The target is a CBS domain-containing protein, or possibly one domain of it: MDIRDIMTKKIEYIDAEASVYDAIEKMVDKRIRSLLVRSKEEAGGMGVITVRDIAFRVIGTGGDPQKITVAEITSKPLICVQPDATLDLVLGLMQQSNVSRVFVCNEQKPCGVISIMDVVGGALIERARQGHGS

The starting binder is a nanobody of 122 residues: QVQLVESGGGLVQPGGSLRLSCAASGFTIRDFLSGWYRQAPGKQRELVARFGPGLEPLYADSVKGRFTISGDNAKNTVYLQMNSLKPEDTAVYYCNAVNEESGRPILYYQYWGQGTQVTVSS

Structure prediction before any mutation:
Amino acid sequence: MDIRDIMTKKIEYIDAEASVYDAIEKMVDKRIRSLLVRSKEEAGGMGVITVRDIAFRVIGTGGDPQKITVAEITSKPLICVQPDATLDLVLGLMQQSNVSRVFVCNEQKPCGVISIMDVVGGALIERARQGHGS
Amino acid sequence: QVQLVESGGGLVQPGGSLRLSCAASGFTIRDFLSGWYRQAPGKQRELVARFGPGLEPLYADSVKGRFTISGDNAKNTVYLQMNSLKPEDTAVYYCNAVNEESGRPILYYQYWGQGTQVTVSS
Repeated sequence: MDIRDIMTKKIEYIDAEASVYDAIEKMVDKRIRSLLVRSKEEAGGMGVITVRDIAFRVIGTGGDPQKITVAEITSKPLICVQPDATLDLVLGLMQQSNVSRVFVCNEQKPCGVISIMDVVGGALIERARQGHGS
Repeated sequence: QVQLVESGGGLVQPGGSLRLSCAASGFTIRDFLSGWYRQAPGKQRELVARFGPGLEPLYADSVKGRFTISGDNAKNTVYLQMNSLKPEDTAVYYCNAVNEESGRPILYYQYWGQGTQVTVSS
């Protein structure tokens, strides 16, 4: 199964200095579950913020999304693989790094994201194609 | 320049053993995921065994109990010990490893060896 066929190609960004409230609004508006986090620093402090992180680390703790910055709940550094990475490698990296998604980068530029759910969904589609043998 | 060089393949009778080696250069293999895939004629390449830092080795169901993946960090080398070989194990075996480009983002590069033939026949 080719990861390019199951990855989400829609990537959206948010500044690290934005509020968690702004992140929520963007996720709802764009109908997406994660955003790439940009830093003002020249080193490109890219990270990821997810709906899960917001739910557990802000909402579940009684925090105010308007008063907490994206930077405060940004997860581990962004992890990328090349577009020709095998699915087994992607899953291994998710497990090794304890993350539920991995980005796909072409020459260090993010071009897609693959989540555990994308892998499960892709596996179900692959089984349906084989079972529909048409 | 990153390189993976396999050795140890050959012809063996059913029930025999082989030990494959994968020597890495250009990066430190112990820091990343590495393992073995195989491809028989007319079939898709499949995972045989994989391990990485802090992870238990993962084996394909068809080889569990017969194959063992291990490493020698001093030699920057990964091994696949193959025991109780069956004709169904006949394939080209490929070493696979990941290397990391540090930074933000962290970029992982997947590398392949050229492969070594294993033939199990009576």

Residues are numbered sequentially along each chain, not by an antibody scheme. The site combines a target strand, I79 to V81, with a helix bearing D88, L89, L93 and Q96. The binder's CDR3 runs along the strand, with I106 and Y108 hydrogen-bonding to it backbone to backbone, while CDR1, CDR2 and part of the framework face the helix. All structures here are computer models, and every effect on binding is predicted from them rather than measured.

Step 1 makes two CDR3 changes in the binder, E100R and Y108F, and gives a predicted gain. Without the hydroxyl, F108 still rests on target I79 and L93 and keeps its backbone bond to C80. Position 100 has no lasting contact with either charge. Elsewhere, binder P53 gains a backbone bond to target Q96, and binder R50 loses its bond to D88. Neither change can be credited alone, and both enter the current lead.

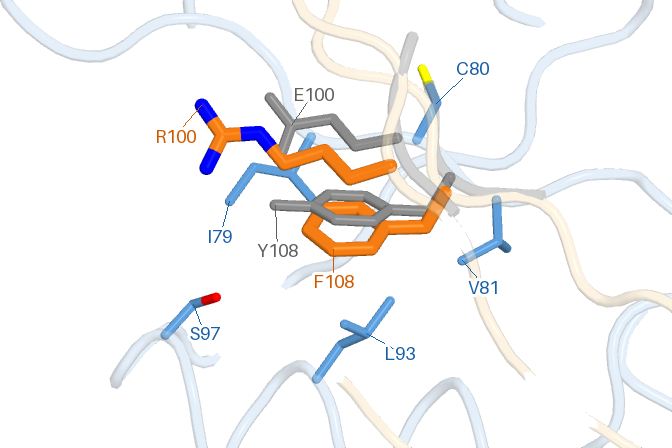
Y108F and E100R near target I79, C80 and L93, with old side chains gray, new ones orange and target residues blue. These views use one predicted model apiece and draw its polar contacts as dashes; a bond that most other predictions lack is treated as absent in the text.

Step 2 tries F108L with Y109W, and predicted affinity is far lower. The model cannot place the variant reliably, so its contacts are unknown. Leucine replaces the ring lying on target I79 and L93, while tryptophan enlarges a residue that only grazed Q82. Either could disturb the fit, and the lead is unchanged.

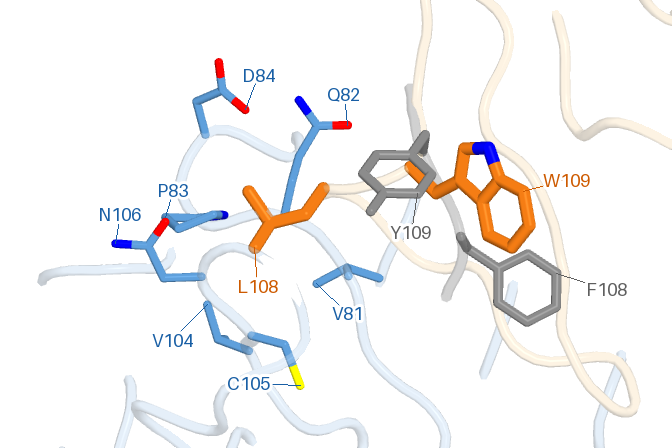
F108L and Y109W, laid onto the earlier pose, near target V81, Q82 and C105.

In step 3, L33N and I106L bring a large predicted loss, again with no dependable pose. CDR1 residue L33 lay against target L89, G92 and Q96, a partly nonpolar surface that may suit asparagine poorly. Leucine at binder position 106 also lacks isoleucine's beta branch, which generally favors a strand conformation.

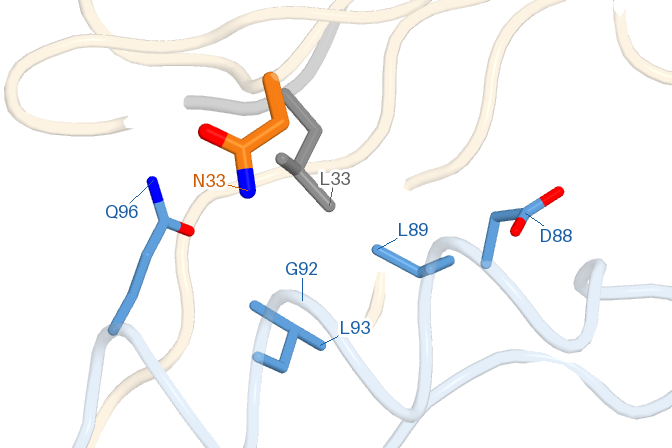
L33N, laid onto the earlier pose, near target L89, G92 and Q96.

Step 4 pairs G52L with L107P, for a large predicted loss and an uncertain placement. Binder L107 sat against target C80, C105 and Q108, between the two residues that bond to the strand, where proline could distort the backbone. In CDR2, leucine adds bulk where glycine just brushed target Q96.

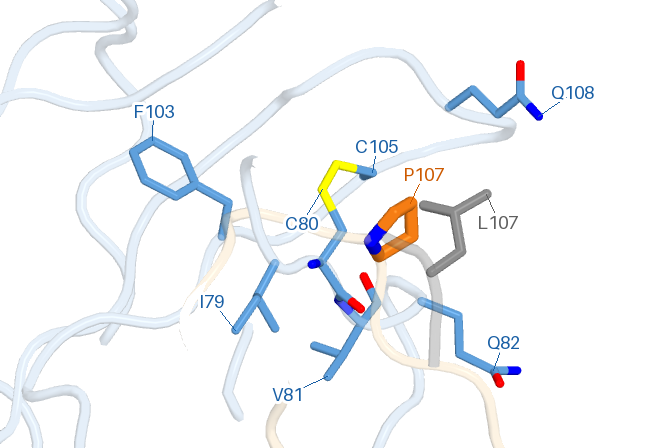
L107P, laid onto the earlier pose, near target C80, C105 and Q108.

Step 5 introduces F32H and R104S, and predicted affinity is higher. CDR3 residue 104 stays against target G45, and the short serine adds a hydrogen bond to the backbone of M46. In CDR1, H32 gives up phenylalanine's faint contact with target Q96. The new bond may contribute, though the two changes are not separated. Both carry forward in the current lead.

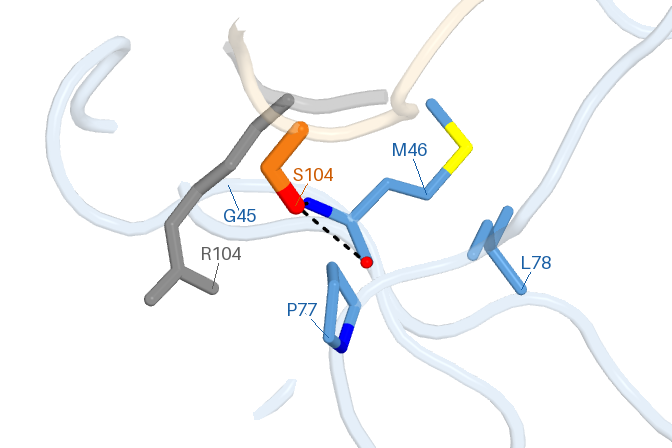
R104S beside target G45, M46 and P77.

With S104N and F108R, step 6 shows a large predicted loss. No trustworthy pose emerges, but arginine would bring a charge to the nonpolar side chains of target I79 and L93. Asparagine might also be unable to reproduce serine's bond to target M46.

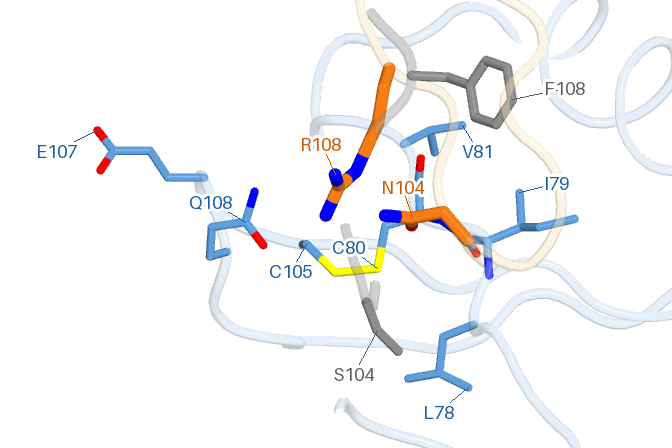
F108R and S104N, laid onto the earlier pose, near target I79, C80 and V81.

Step 7 combines L33I, L55P and F108N, and predicted affinity falls steeply, leaving the binding mode unresolved. All three original residues touched the target helix: L33 at G92, L93 and Q96, L55 at Q95 and Q96, and F108 at L93. A polar amide at 108 is one plausible cause, and a proline constraining CDR2 is another.

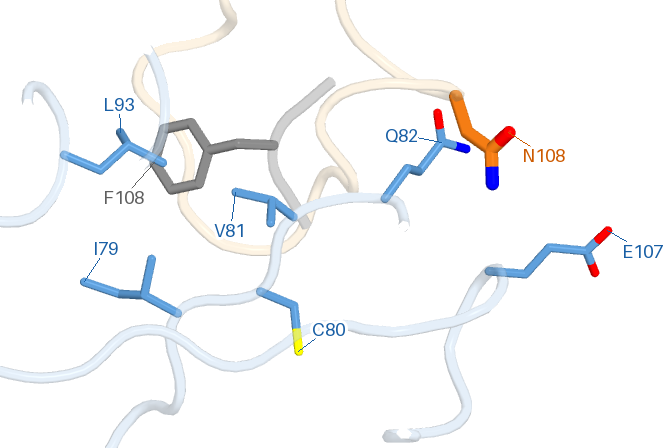
F108N, laid onto the earlier pose, near target I79, C80 and L93.

Step 8 makes L55G and the reversion S104R, and the result is a predicted loss. Glycine gives up leucine's contacts with target Q95 and Q96, although binder P53 now leans on both. Arginine touches target G45 and P77 but lacks serine's bond to M46. Either deficit could matter, and the lead from step 5 stands.

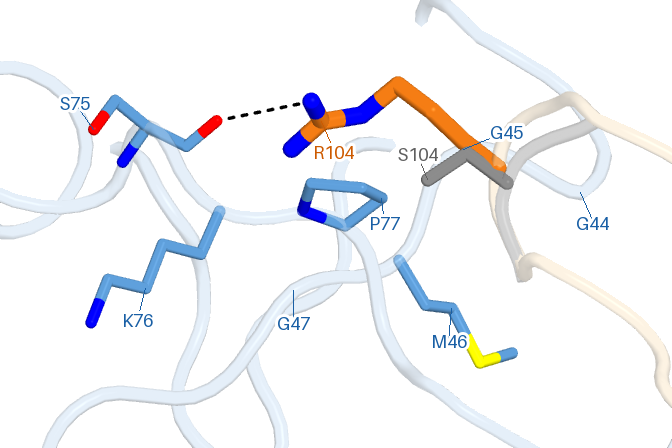
S104R beside target G45, M46 and P77.

Step 9 brings together L55Q, N99L and F108Y, yielding a predicted gain. Q55 trades leucine's packing for a hydrogen bond to target Q96, a natural pairing of two amides. Y108 keeps the contacts of phenylalanine, and position 99 stays clear of the target. Elsewhere, binder R50 forms a salt bridge with target D88, framework Y37 settles against D88, and framework Q44 bonds to the backbone of target M1. These may outweigh the contacts that binder L33 and P53 lose. All three changes join the current lead.

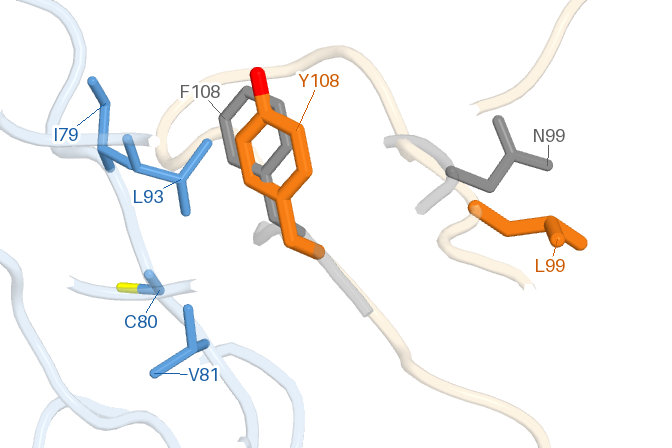
F108Y and N99L, with target I79, C80, V81 and L93.

In step 10, R50E and Y108V leave predicted affinity about the same. Valine keeps the backbone bond to target C80 and touches L89 and L93 in place of I79 and L93, so a ring is apparently not essential. Glutamate forfeits the salt bridge to target D88, and binder Y37 loses its bond there too. The contacts do not explain why this costs so little. The lead is retained.

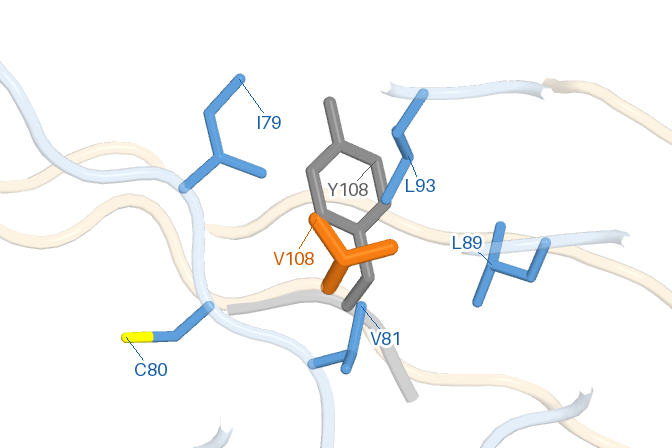
Y108V with target I79, C80, L89 and L93.

Step 11 applies S34A, E56P and E101R, one in each CDR, and produces a large predicted loss. None holds a contact with the target before or after, so contacts offer no explanation. Altered loop shape or charge may be responsible.

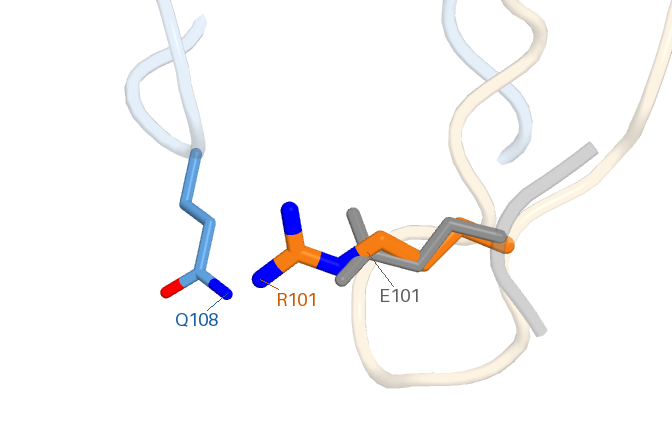
E101R with target Q108.

Step 12 tests I106W and L107V, and predicted affinity is much lower. Tryptophan spreads across target G44 to M46, P77, L78 and C80, but of the backbone bonds to L78 and C80, only the second survives. The pose shifts, V107 leaves target C80, and binder P105 loses L78 and C80. The added surface seems to come at the expense of the fit along the strand.

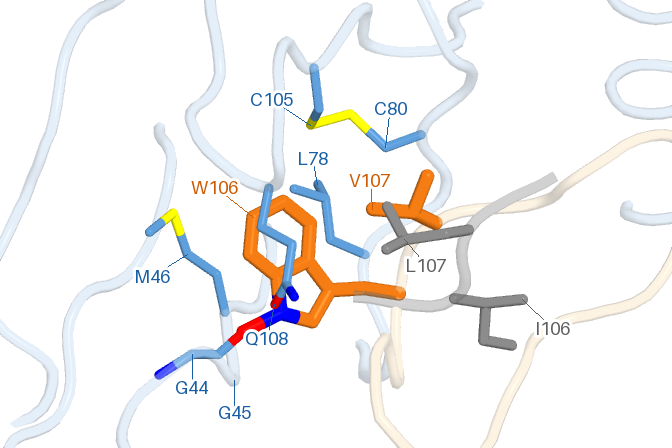
I106W and L107V near target G45, M46, L78, C80 and C105.

P105N and I106V, in step 13, also give a large predicted loss. V106 preserves isoleucine's contact with target P77 and both backbone bonds. N105 gains hydrogen bonds to target Q108 but no longer covers C80. Proline's packing and rigidity may be worth more than those bonds, though valine's smaller size could contribute.

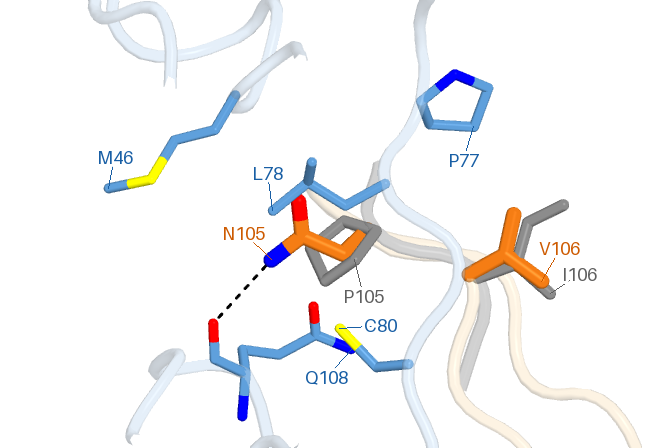
P105N and I106V near target P77, L78, C80 and Q108.

Step 14 makes R50W, L107I and Y109P, and predicted affinity drops sharply. Tryptophan exchanges the salt bridge to target D88 for contact with L89. I107 reaches only target Q108, where leucine covered C80, C105 and E107, and P109 keeps little of tyrosine's contact with Q82. Since step 10 tolerates losing the salt bridge, the weakened CDR3 packing is a likelier cause than that loss alone.

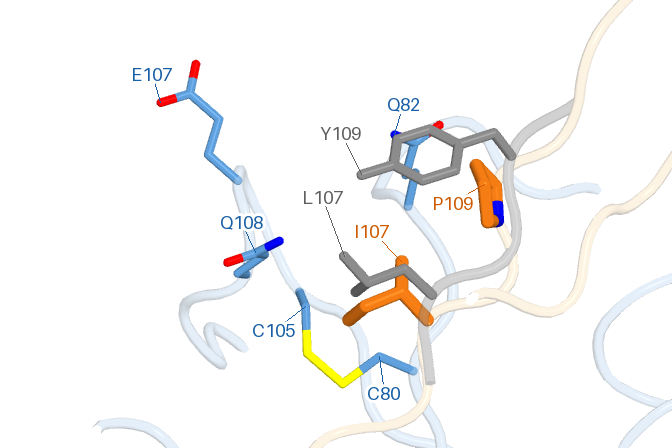
L107I and Y109P near target C80, Q82, C105 and Q108.

For L107V with Q110E, step 15 returns a predicted loss. E110 keeps glutamine's hydrogen bonds to target T86 and its contact with L89, though it adds a negative charge. The shorter V107 holds target C80 but misses C105 and E107, and binder Y37 lets go of T86. Reduced reach at position 107 may be part of the cost.

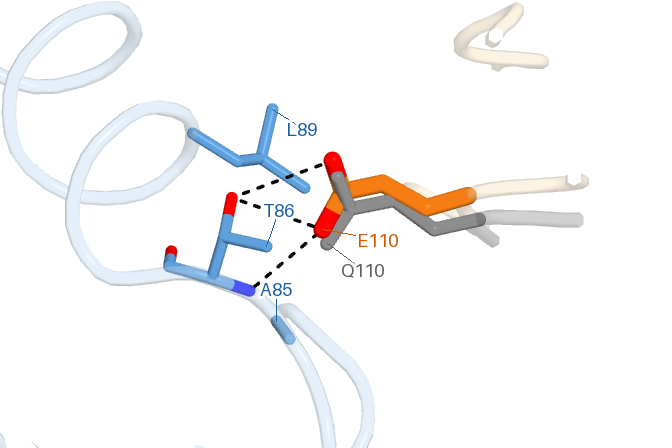
Q110E beside target A85, T86 and L89.

Step 16 pairs R50S with S104I, a large predicted loss for which the model finds no convincing pose. Serine cannot form a salt bridge with target D88. Isoleucine adds bulk where binder S104, in the current lead, only skims target G45, M46 and P77.

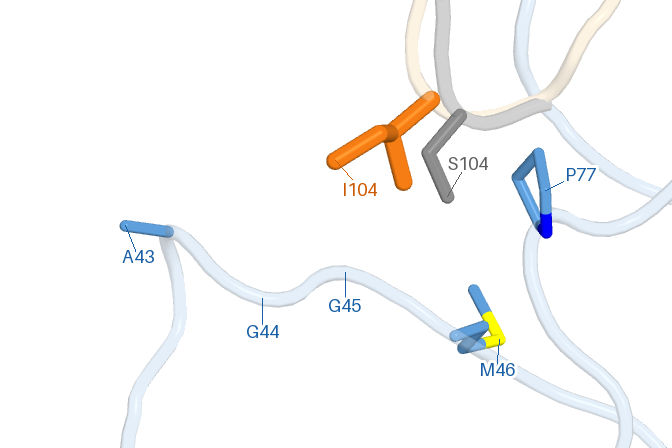
S104I, laid onto the earlier pose, near target G45, M46 and P77.

Step 17 changes the same positions with R50H and S104Q, and predicted affinity is again far lower. H50 makes no persistent contact, and binder Y37 loses its bond to target D88, while Q104 lies against target G45 and P77. Step 10 tolerates the same losses at D88, which casts some suspicion on position 104.

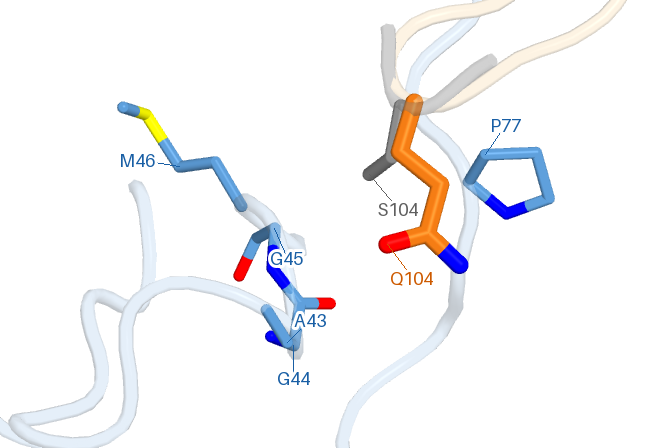
S104Q beside target G45, M46 and P77.

In step 18, V98L and S104G lead to a large predicted loss. The longer CDR3 residue L98 meets target L93 instead of L89, and binder Y37 and Q44 lose their holds on target D88 and M1. Glycine remains only loosely near target G45 and P77. Leucine may tilt the framework away, or glycine may loosen the loop.

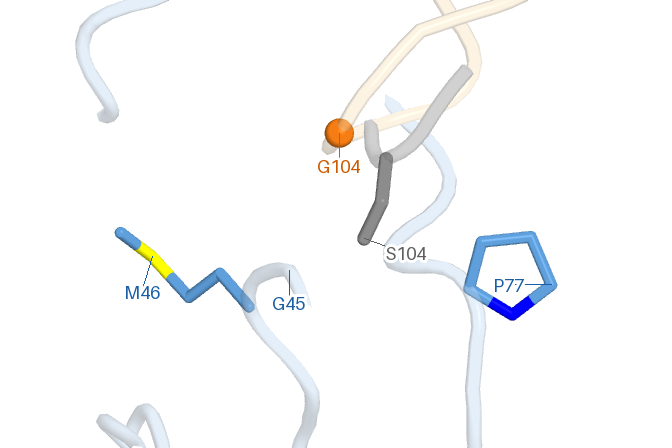
S104G beside target G45, M46 and P77.

The best design overall is the lead from step 9, with a large predicted gain over the start and a moderately confident modelled interface. It carries F32H, L55Q, N99L, E100R and R104S, with tyrosine restored at 108.

Its sequence is: QVQLVESGGGLVQPGGSLRLSCAASGFTIRDHLSGWYRQAPGKQRELVARFGPGQEPLYADSVKGRFTISGDNAKNTVYLQMNSLKPEDTAVYYCNAVLRESGSPILYYQYWGQGTQVTVSS

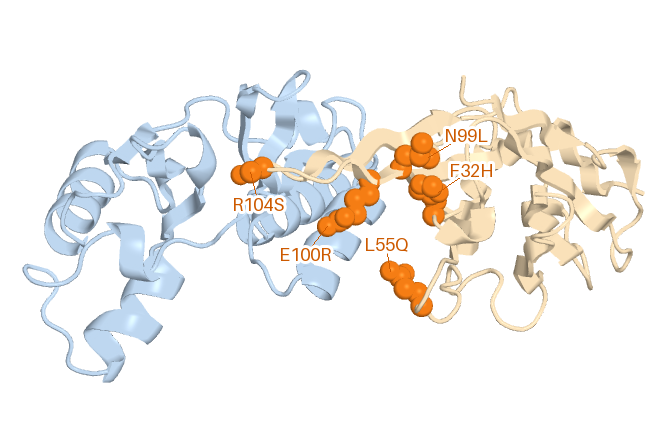
The whole final complex, with the target pale blue, the binder pale orange and side chains that differ from the start as orange spheres.

Every step combines changes, so the preferences of single positions remain inferences. Above all, the predictions favor a CDR3 that pairs its backbone with target L78 and C80 and covers the nearby nonpolar surface. That means proline at binder position 105, isoleucine at 106 and leucine at 107. Position 108, facing target I79 and L93, suits tyrosine or phenylalanine and can accept valine, whereas variants with leucine, arginine or asparagine there fare badly. Serine is the favored residue at binder position 104, and variants with either larger residues or glycine rank lower.

Around the helix, the predictions favor binder V98 against target L89, Q110 bonding to T86, Q55 bonding to Q96, and framework Y37 meeting T86 and D88. Binder R50 complements target D88, although its salt bridge appears dispensable in one variant. The modelled results argue against extra bulk at binder position 106, proline or beta branching at 107, and trading packing along the strand for new contacts elsewhere.